Target, a CRM domain-containing protein from Methanocella: METKRILELRGQAAKIEASTHVGKNGVTPSLIDELKRQLKDNKLIKVKLLKSAVEAMPREELAKELAEKTRSELIEVKGNTVVLFKR

Starting antibody Fv: VH: QVQLVQSGAEVKKPGASVKVSCKASGYTFTKAAMHWVRQAPGQGLEWMGRIYARSGITKYAPRLQDRVTMTRDTSTSTVYMELSSLRSEDTAVYYCARIIYNKNPTEPEYFYWGQGTTVTVSS VL: DVVMTQSPLSLPVTLGQPASISCKSSQSLFLMQLGNNLNWFQQRPGQSPRRLIYKASIRDSGVPDRFSGSGSGTDFTLKISRVEAEDVGVYYCMQDLQPPWTFGQGTRLEIK

Backbone model:
Amino acid sequence: METKRILELRGQAAKIEASTHVGKNGVTPSLIDELKRQLKDNKLIKVKLLKSAVEAMPREELAKELAEKTRSELIEVKGNTVVLFKR
Amino acid sequence: QVQLVQSGAEVKKPGASVKVSCKASGYTFTKAAMHWVRQAPGQGLEWMGRIYARSGITKYAPRLQDRVTMTRDTSTSTVYMELSSLRSEDTAVYYCARIIYNKNPTEPEYFYWGQGTTVTVSS
Amino acid sequence: DVVMTQSPLSLPVTLGQPASISCKSSQSLFLMQLGNNLNWFQQRPGQSPRRLIYKASIRDSGVPDRFSGSGSGTDFTLKISRVEAEDVGVYYCMQDLQPPWTFGQGTRLEIK
Repeated sequence: METKRILELRGQAAKIEASTHVGKNGVTPSLIDELKRQLKDNKLIKVKLLKSAVEAMPREELAKELAEKTRSELIEVKGNTVVLFKR
Repeated sequence: QVQLVQSGAEVKKPGASVKVSCKASGYTFTKAAMHWVRQAPGQGLEWMGRIYARSGITKYAPRLQDRVTMTRDTSTSTVYMELSSLRSEDTAVYYCARIIYNKNPTEPEYFYWGQGTTVTVSS
Repeated sequence: DVVMTQSPLSLPVTLGQPASISCKSSQSLFLMQLGNNLNWFQQRPGQSPRRLIYKASIRDSGVPDRFSGSGSGTDFTLKISRVEAEDVGVYYCMQDLQPPWTFGQGTRLEIK
């Protein structure tokens, strides 16, 4: 994905709210199924990592697992939020 | 200084189980993953799985998931790897390895290995 | 599973000469914000492995600067600019993009 496109997607993501949270149980199959559905519908989504999730496993590992299991592009990891994109 | 000290060598019969311990010494207040990697004689490295010591959340290699269990005791800073239904091909040196992640991804990661535990499975 | 393929598997080198080890993955290890999920380990005879490089190019603490990593996506290289006697051992690449973590077959570096 081109750098220009990524910056455009980050600009769009700044205007959306996190619709789904990752909690103490981390990345579960039901969470992944829901995120896949949202990615199909919206293409660009924001996921909130709760303090309990980050305390249970590292933010970087959570982001890797989310992108890998949803088969989406990791657009941004900022604070405790993860932005995913699938075309 | 962080050190990982593993339990001693074991000799087992096929069908038995083995439980290897890995104790972290030194002060640690960062999040850490404890991984287990084994190496059969003269062979390469095989990842077995990981446990996050604080949460107890595990992930196992699919090849081993029916036979491996990883647990921890946070009060002693120790993790355990148990492998059941042992076979001769499970003869290997078993290593624990710890990754310490920084909150900021631009800061260094740290990666430590235990000294290894030889497990021999023979009739 | 991501398959990691190293070459050469045996690498005899004259002391003081450069050495180069290739590692190829069956899929891209690159994540936009997280970089390349590729690690290099050294295992000296009779010892536990030691990480040399992570994220394809970042030297781990205490690793001499004669070791360097490069590459992106599926093709990666570990270079030793000037081989010393203490560099004898087996070198492994490893991906940590996704479980199971997988290693290359290893490259045995020996002094001629």

The site spans a glutamate-rich helix carrying K64, the preceding M57–P58 loop, the E73–V77 strand and the N-terminal helix. Binder residues are prefixed H: (heavy) or L: (light), target residues have no prefix, and numbering is sequential along each chain. All structures and binding effects here are computed, not measured. Each round edits the template, the best design so far.

## Round 1

H:Y101A removes a CDR-H3 ring that contacts P58 and hydrogen-bonds to E61, while L:L34I reshapes a CDR-L1 leucine touching E60, K64 and L74. Computed against the template, the pair is negative for binding. No reliable pose emerges, and either edit could be responsible.

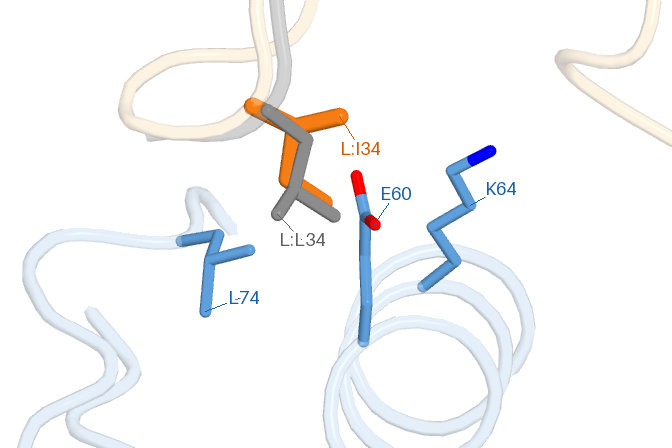
L:L34I near E60, K64 and L74, with the old side chain gray, the new one orange and target residues blue. Only one of the repeated predictions is pictured each time, with dashes for its possible hydrogen bonds; only those that persist from model to model count as bonds in the text.

## Round 2

H:E109D shortens a CDR-H3 acid lacking stable target contacts. Variant and template are predicted to bind about equally. Aspartate also stays unengaged. Elsewhere, L:Q33 gains a hydrogen bond to the V77 backbone, while the L:K55–E60 and L:D96–K64 salt bridges disappear. The template stays.

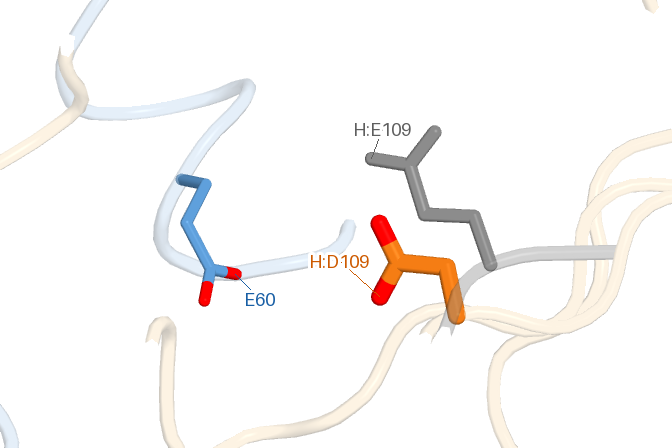
H:E109D, shown with E60.

## Round 3

H:Y52N replaces a CDR-H2 ring resting on M57 and P58, and L:L34V shortens the leucine against E60, K64 and L74. Predicted affinity after these edits is sharply reduced. The complex cannot be modelled reliably. Lost nonpolar surface at either position is a plausible cause.

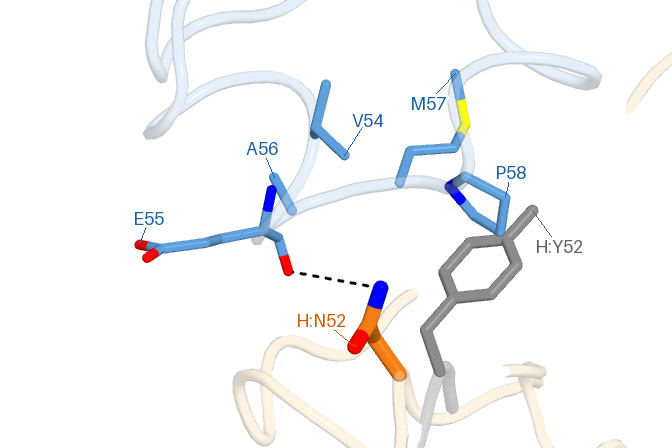
H:Y52N near V54 through P58, with the old binder laid onto the new pose.

## Round 4

L:N37L replaces a CDR-L1 amide hydrogen-bonded to K64. Introduced into the binder, it compromises predicted affinity. The resulting pose is uncertain, but leucine's side chain cannot accept a hydrogen bond and probably suits the charged lysine poorly.

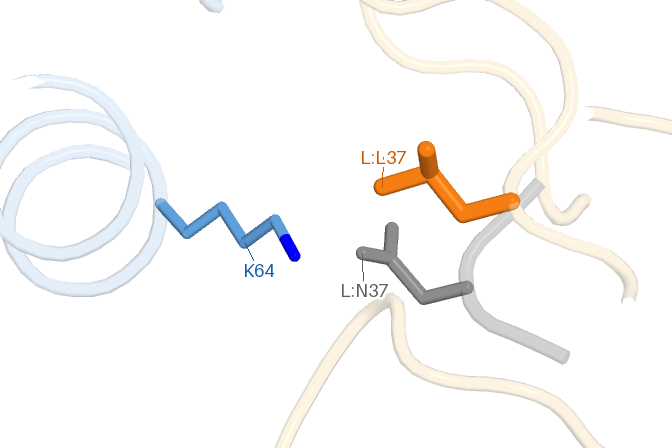
L:N37L beside K64.

## Round 5

L:D96L alters a CDR-L3 residue holding K64 through a salt bridge and a backbone hydrogen bond. The computed effect on binding is roughly flat. Leucine keeps the backbone bond, while the salt bridges to K64 and, from L:K55, to E60 are lost, suggesting that neither is essential. The edit is not kept.

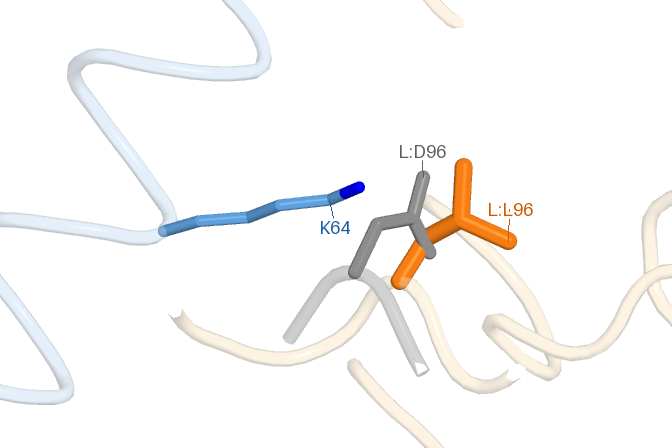
L:D96L beside K64.

## Round 6

L:K55H replaces the CDR-L2 lysine paired with E60. Versus the template, the variant is predicted to bind much more weakly, and it yields no dependable pose. That salt bridge vanishes harmlessly in rounds 2 and 5, so its loss alone does not explain the result.

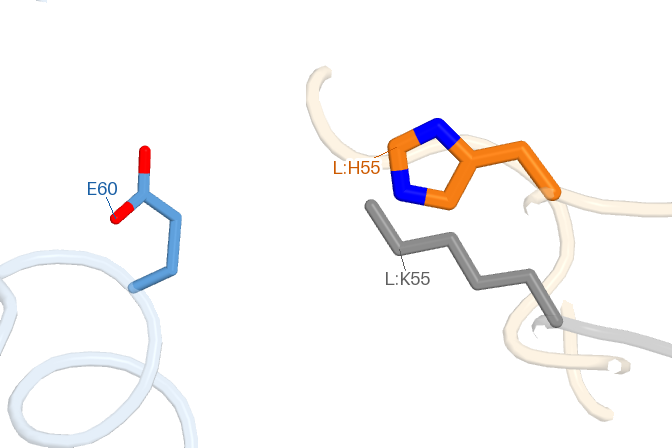
L:K55H near E60.

## Round 7

L:M32I exchanges a CDR-L1 methionine touching I6. Predicted affinity is greatly improved, and the variant becomes the template. Isoleucine reaches L74 and I75 as well as I6, and L:Q33 shifts from E76 to V77, bonding to its backbone. The branched side chain probably fits this hydrophobic patch better, outweighing the loss of both light-chain salt bridges.

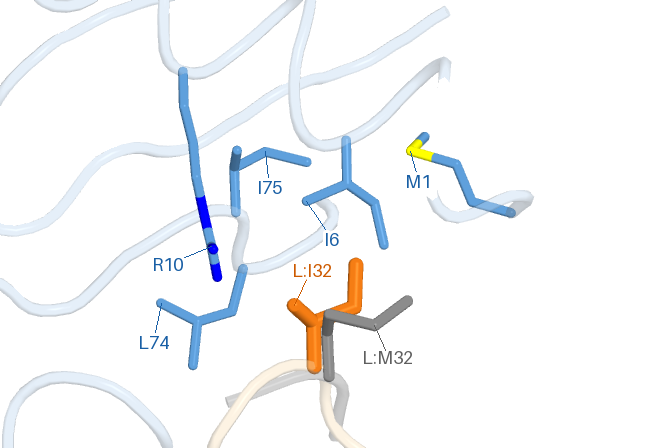
L:M32I among M1, I6, R10, L74 and I75.

## Round 8

H:I99Q puts a polar residue at a CDR-H3 position without persistent target contacts. The edit gives an improved predicted affinity and is carried forward. Glutamine makes no lasting contact either, so the interface does not explain the gain.

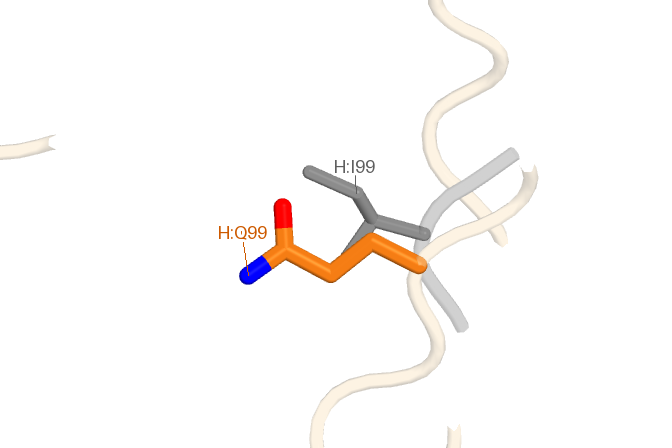
H:I99Q, with no target residue close enough to draw.

## Round 9

H:I57V trims a CDR-H2 residue grazing A56 and M57, and L:Q33R replaces the glutamine bonded to the V77 backbone. Computed against the template, the pair is strongly negative for binding. Valine makes no stable contact. Arginine forms a salt bridge with E76 but lies near R10, so repulsion and the lost V77 bond may contribute, although neither edit is tested alone.

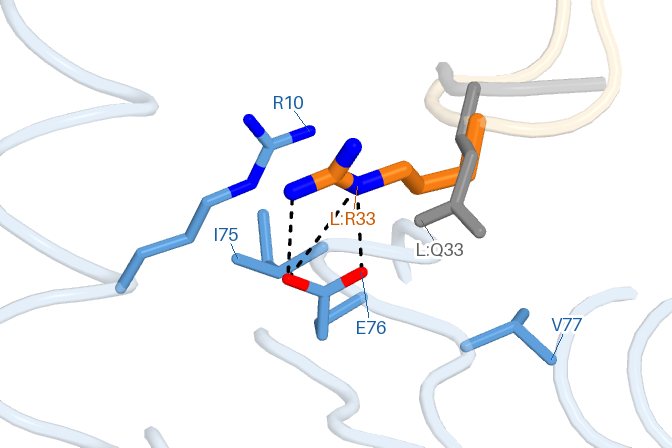
L:Q33R near R10, I75, E76 and V77.

## Round 10

H:N102D changes a CDR-H3 residue with no regular target partner, and L:Q33A truncates the glutamine at V77. The variant is predicted to bind tighter and becomes the template. H:D102 remains unengaged, whereas L:A33 contacts L74 and E76 and forms a backbone-to-backbone hydrogen bond with L74. L:I32 also reaches M1. A small residue may let the loop approach the strand, though the two edits' contributions are unresolved.

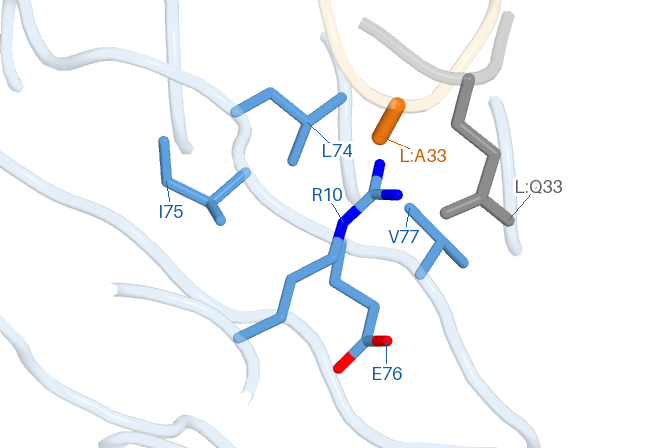
L:Q33A beside R10 and L74 through V77.

## Round 11

L:L31W enlarges a CDR-L1 leucine lying against K64. Modelled affinity after the edit is greatly reduced. Tryptophan touches K64, A67, E68 and L74, while L:I32 loses contact with E73. Despite its wider reach, the bulky ring may disturb how the loop sits.

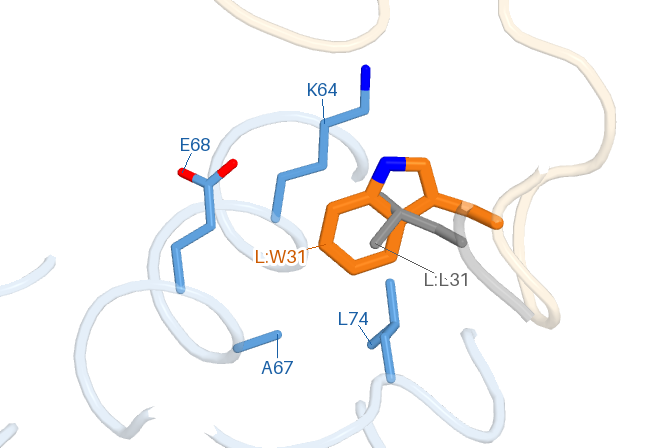
L:L31W among K64, A67, E68 and L74.

## Round 12

H:Y52I swaps the ring on M57 and P58 for an aliphatic side chain. Introduced into the binder, it roughly conserves predicted affinity and is not retained. Isoleucine keeps only P58, while H:K59 gains salt bridges with E61 and E65, which may compensate.

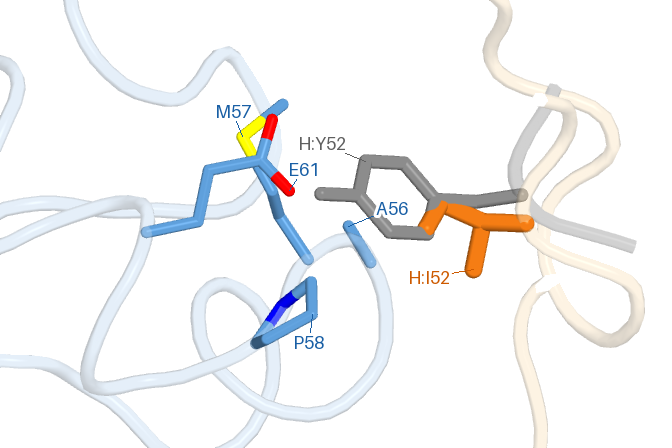
H:Y52I near A56, M57, P58 and E61.

## Round 13

H:R50Q neutralizes a CDR-H2 arginine brushing M57, and H:D102P replaces the unengaged aspartate. The computed outcome is positive for binding, and both edits enter the template. H:Q50 only skims E61, as H:P102 does E60. However, H:Y52 now contacts and hydrogen-bonds to E61, and H:I57 settles on M57, while H:R54 leaves E55. The benefit appears indirect and could stem from either edit.

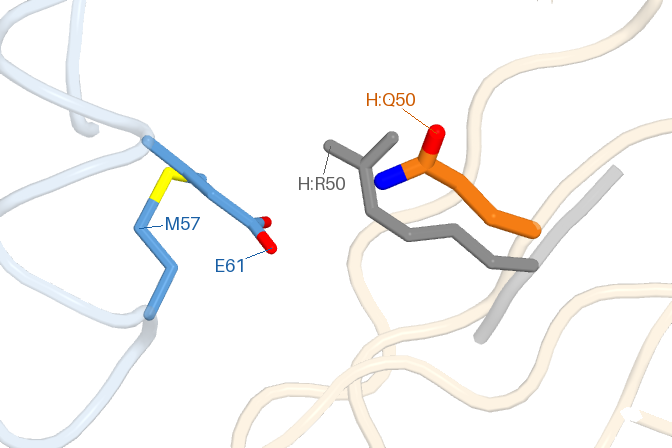
H:R50Q with M57 and E61.

## Round 14

L:I32P replaces the isoleucine touching M1, I6, E73 and I75, and L:A33F enlarges the alanine against L74 and E76. Relative to the template, the variant is expected to bind far more weakly. Proline contacts I6 and L74, and phenylalanine meets R10, I75 and E76, without the backbone bond to L74. H:K31 gains P58 and H:I57 loses M57. Proline's rigidity, phenylalanine's bulk or both may spoil the fit along the strand.

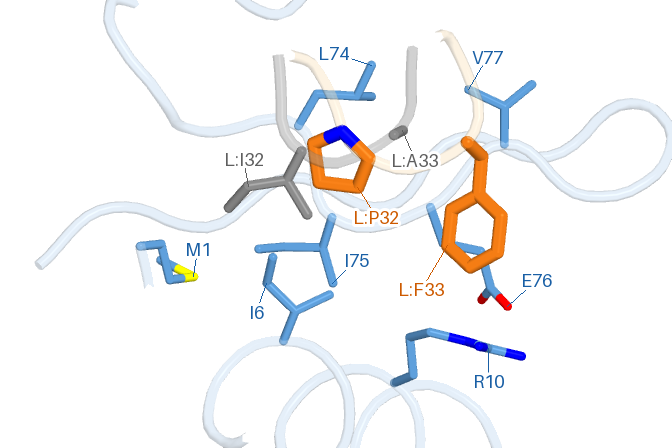
L:I32P and L:A33F near M1, I6, R10 and L74 through V77.

## Round 15

H:Y52I removes the ring now engaging M57, P58 and E61, and L:I32E charges the position touching M1, I6, E73 and I75. Predicted affinity is sharply reduced. H:I52 retains only M57 and L:E32 only I6. H:S55 loses its bond to A56 and H:I57 leaves M57, although H:R54 pairs with E55. Glutamate probably suits the hydrophobic patch poorly, but H:Y52I may also cost more than in round 12, since it now removes a hydrogen bond.

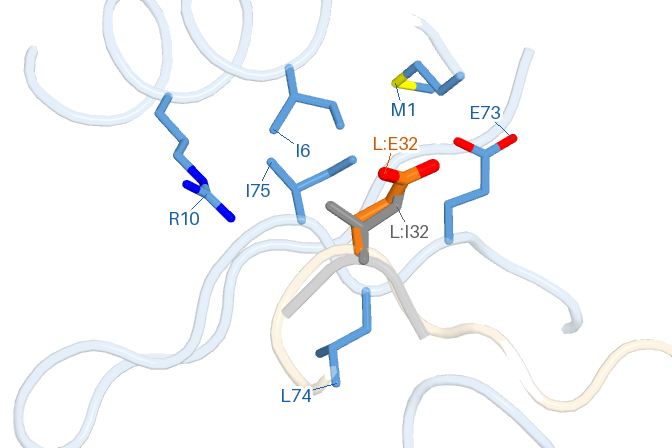
L:I32E among M1, I6, R10 and E73 through I75.

## Final design and target preferences

The best design is that of round 13, which differs from the start by H:R50Q, H:I99Q, H:N102P, L:M32I and L:Q33A. It is predicted to bind far better than the start, with a confidently modelled interface.

Final sequence: VH: QVQLVQSGAEVKKPGASVKVSCKASGYTFTKAAMHWVRQAPGQGLEWMGQIYARSGITKYAPRLQDRVTMTRDTSTSTVYMELSSLRSEDTAVYYCARQIYPKNPTEPEYFYWGQGTTVTVSS VL: DVVMTQSPLSLPVTLGQPASISCKSSQSLFLIALGNNLNWFQQRPGQSPRRLIYKASIRDSGVPDRFSGSGSGTDFTLKISRVEAEDVGVYYCMQDLQPPWTFGQGTRLEIK

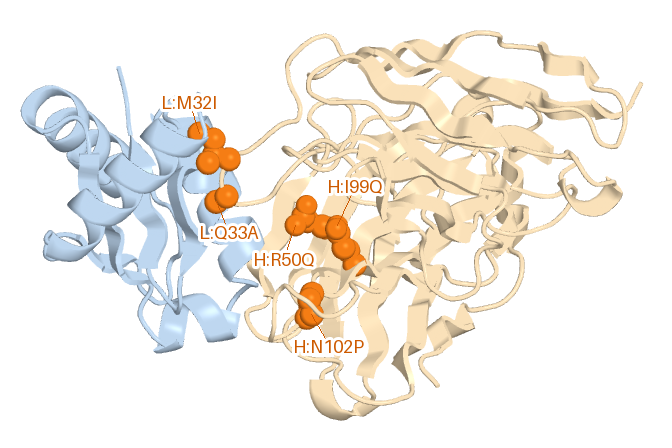
The final complex, with the target pale blue, the binder pale orange and side chains that differ from the start as orange spheres.

The predictions favor a CDR-L1 fitted closely to the target strand: a branched hydrophobic residue at L:32 against I6 and I75, and a small one at L:33 whose backbone pairs with L74. Around K64, they favor leucines at L:31 and L:34 and a hydrogen-bond acceptor at L:37, while the charge at L:96 appears dispensable. On the heavy chain, tyrosines H:Y52 and H:Y101 cover P58 and bond to E61, although isoleucine is tolerated at H:52 in one setting. Glutamines at H:50 and H:99 and proline at H:102 accompany predicted gains with little or no direct contact.

The predictions disfavor tryptophan at L:31, leucine at L:37 and histidine at L:55. Paired edits also caution, less conclusively, against glutamate or proline at L:32, arginine or phenylalanine at L:33, β-branching at L:34 and truncation of H:Y101. Overall, close nonpolar fit and hydrogen bonding appear to count for more than added bulk or salt bridges.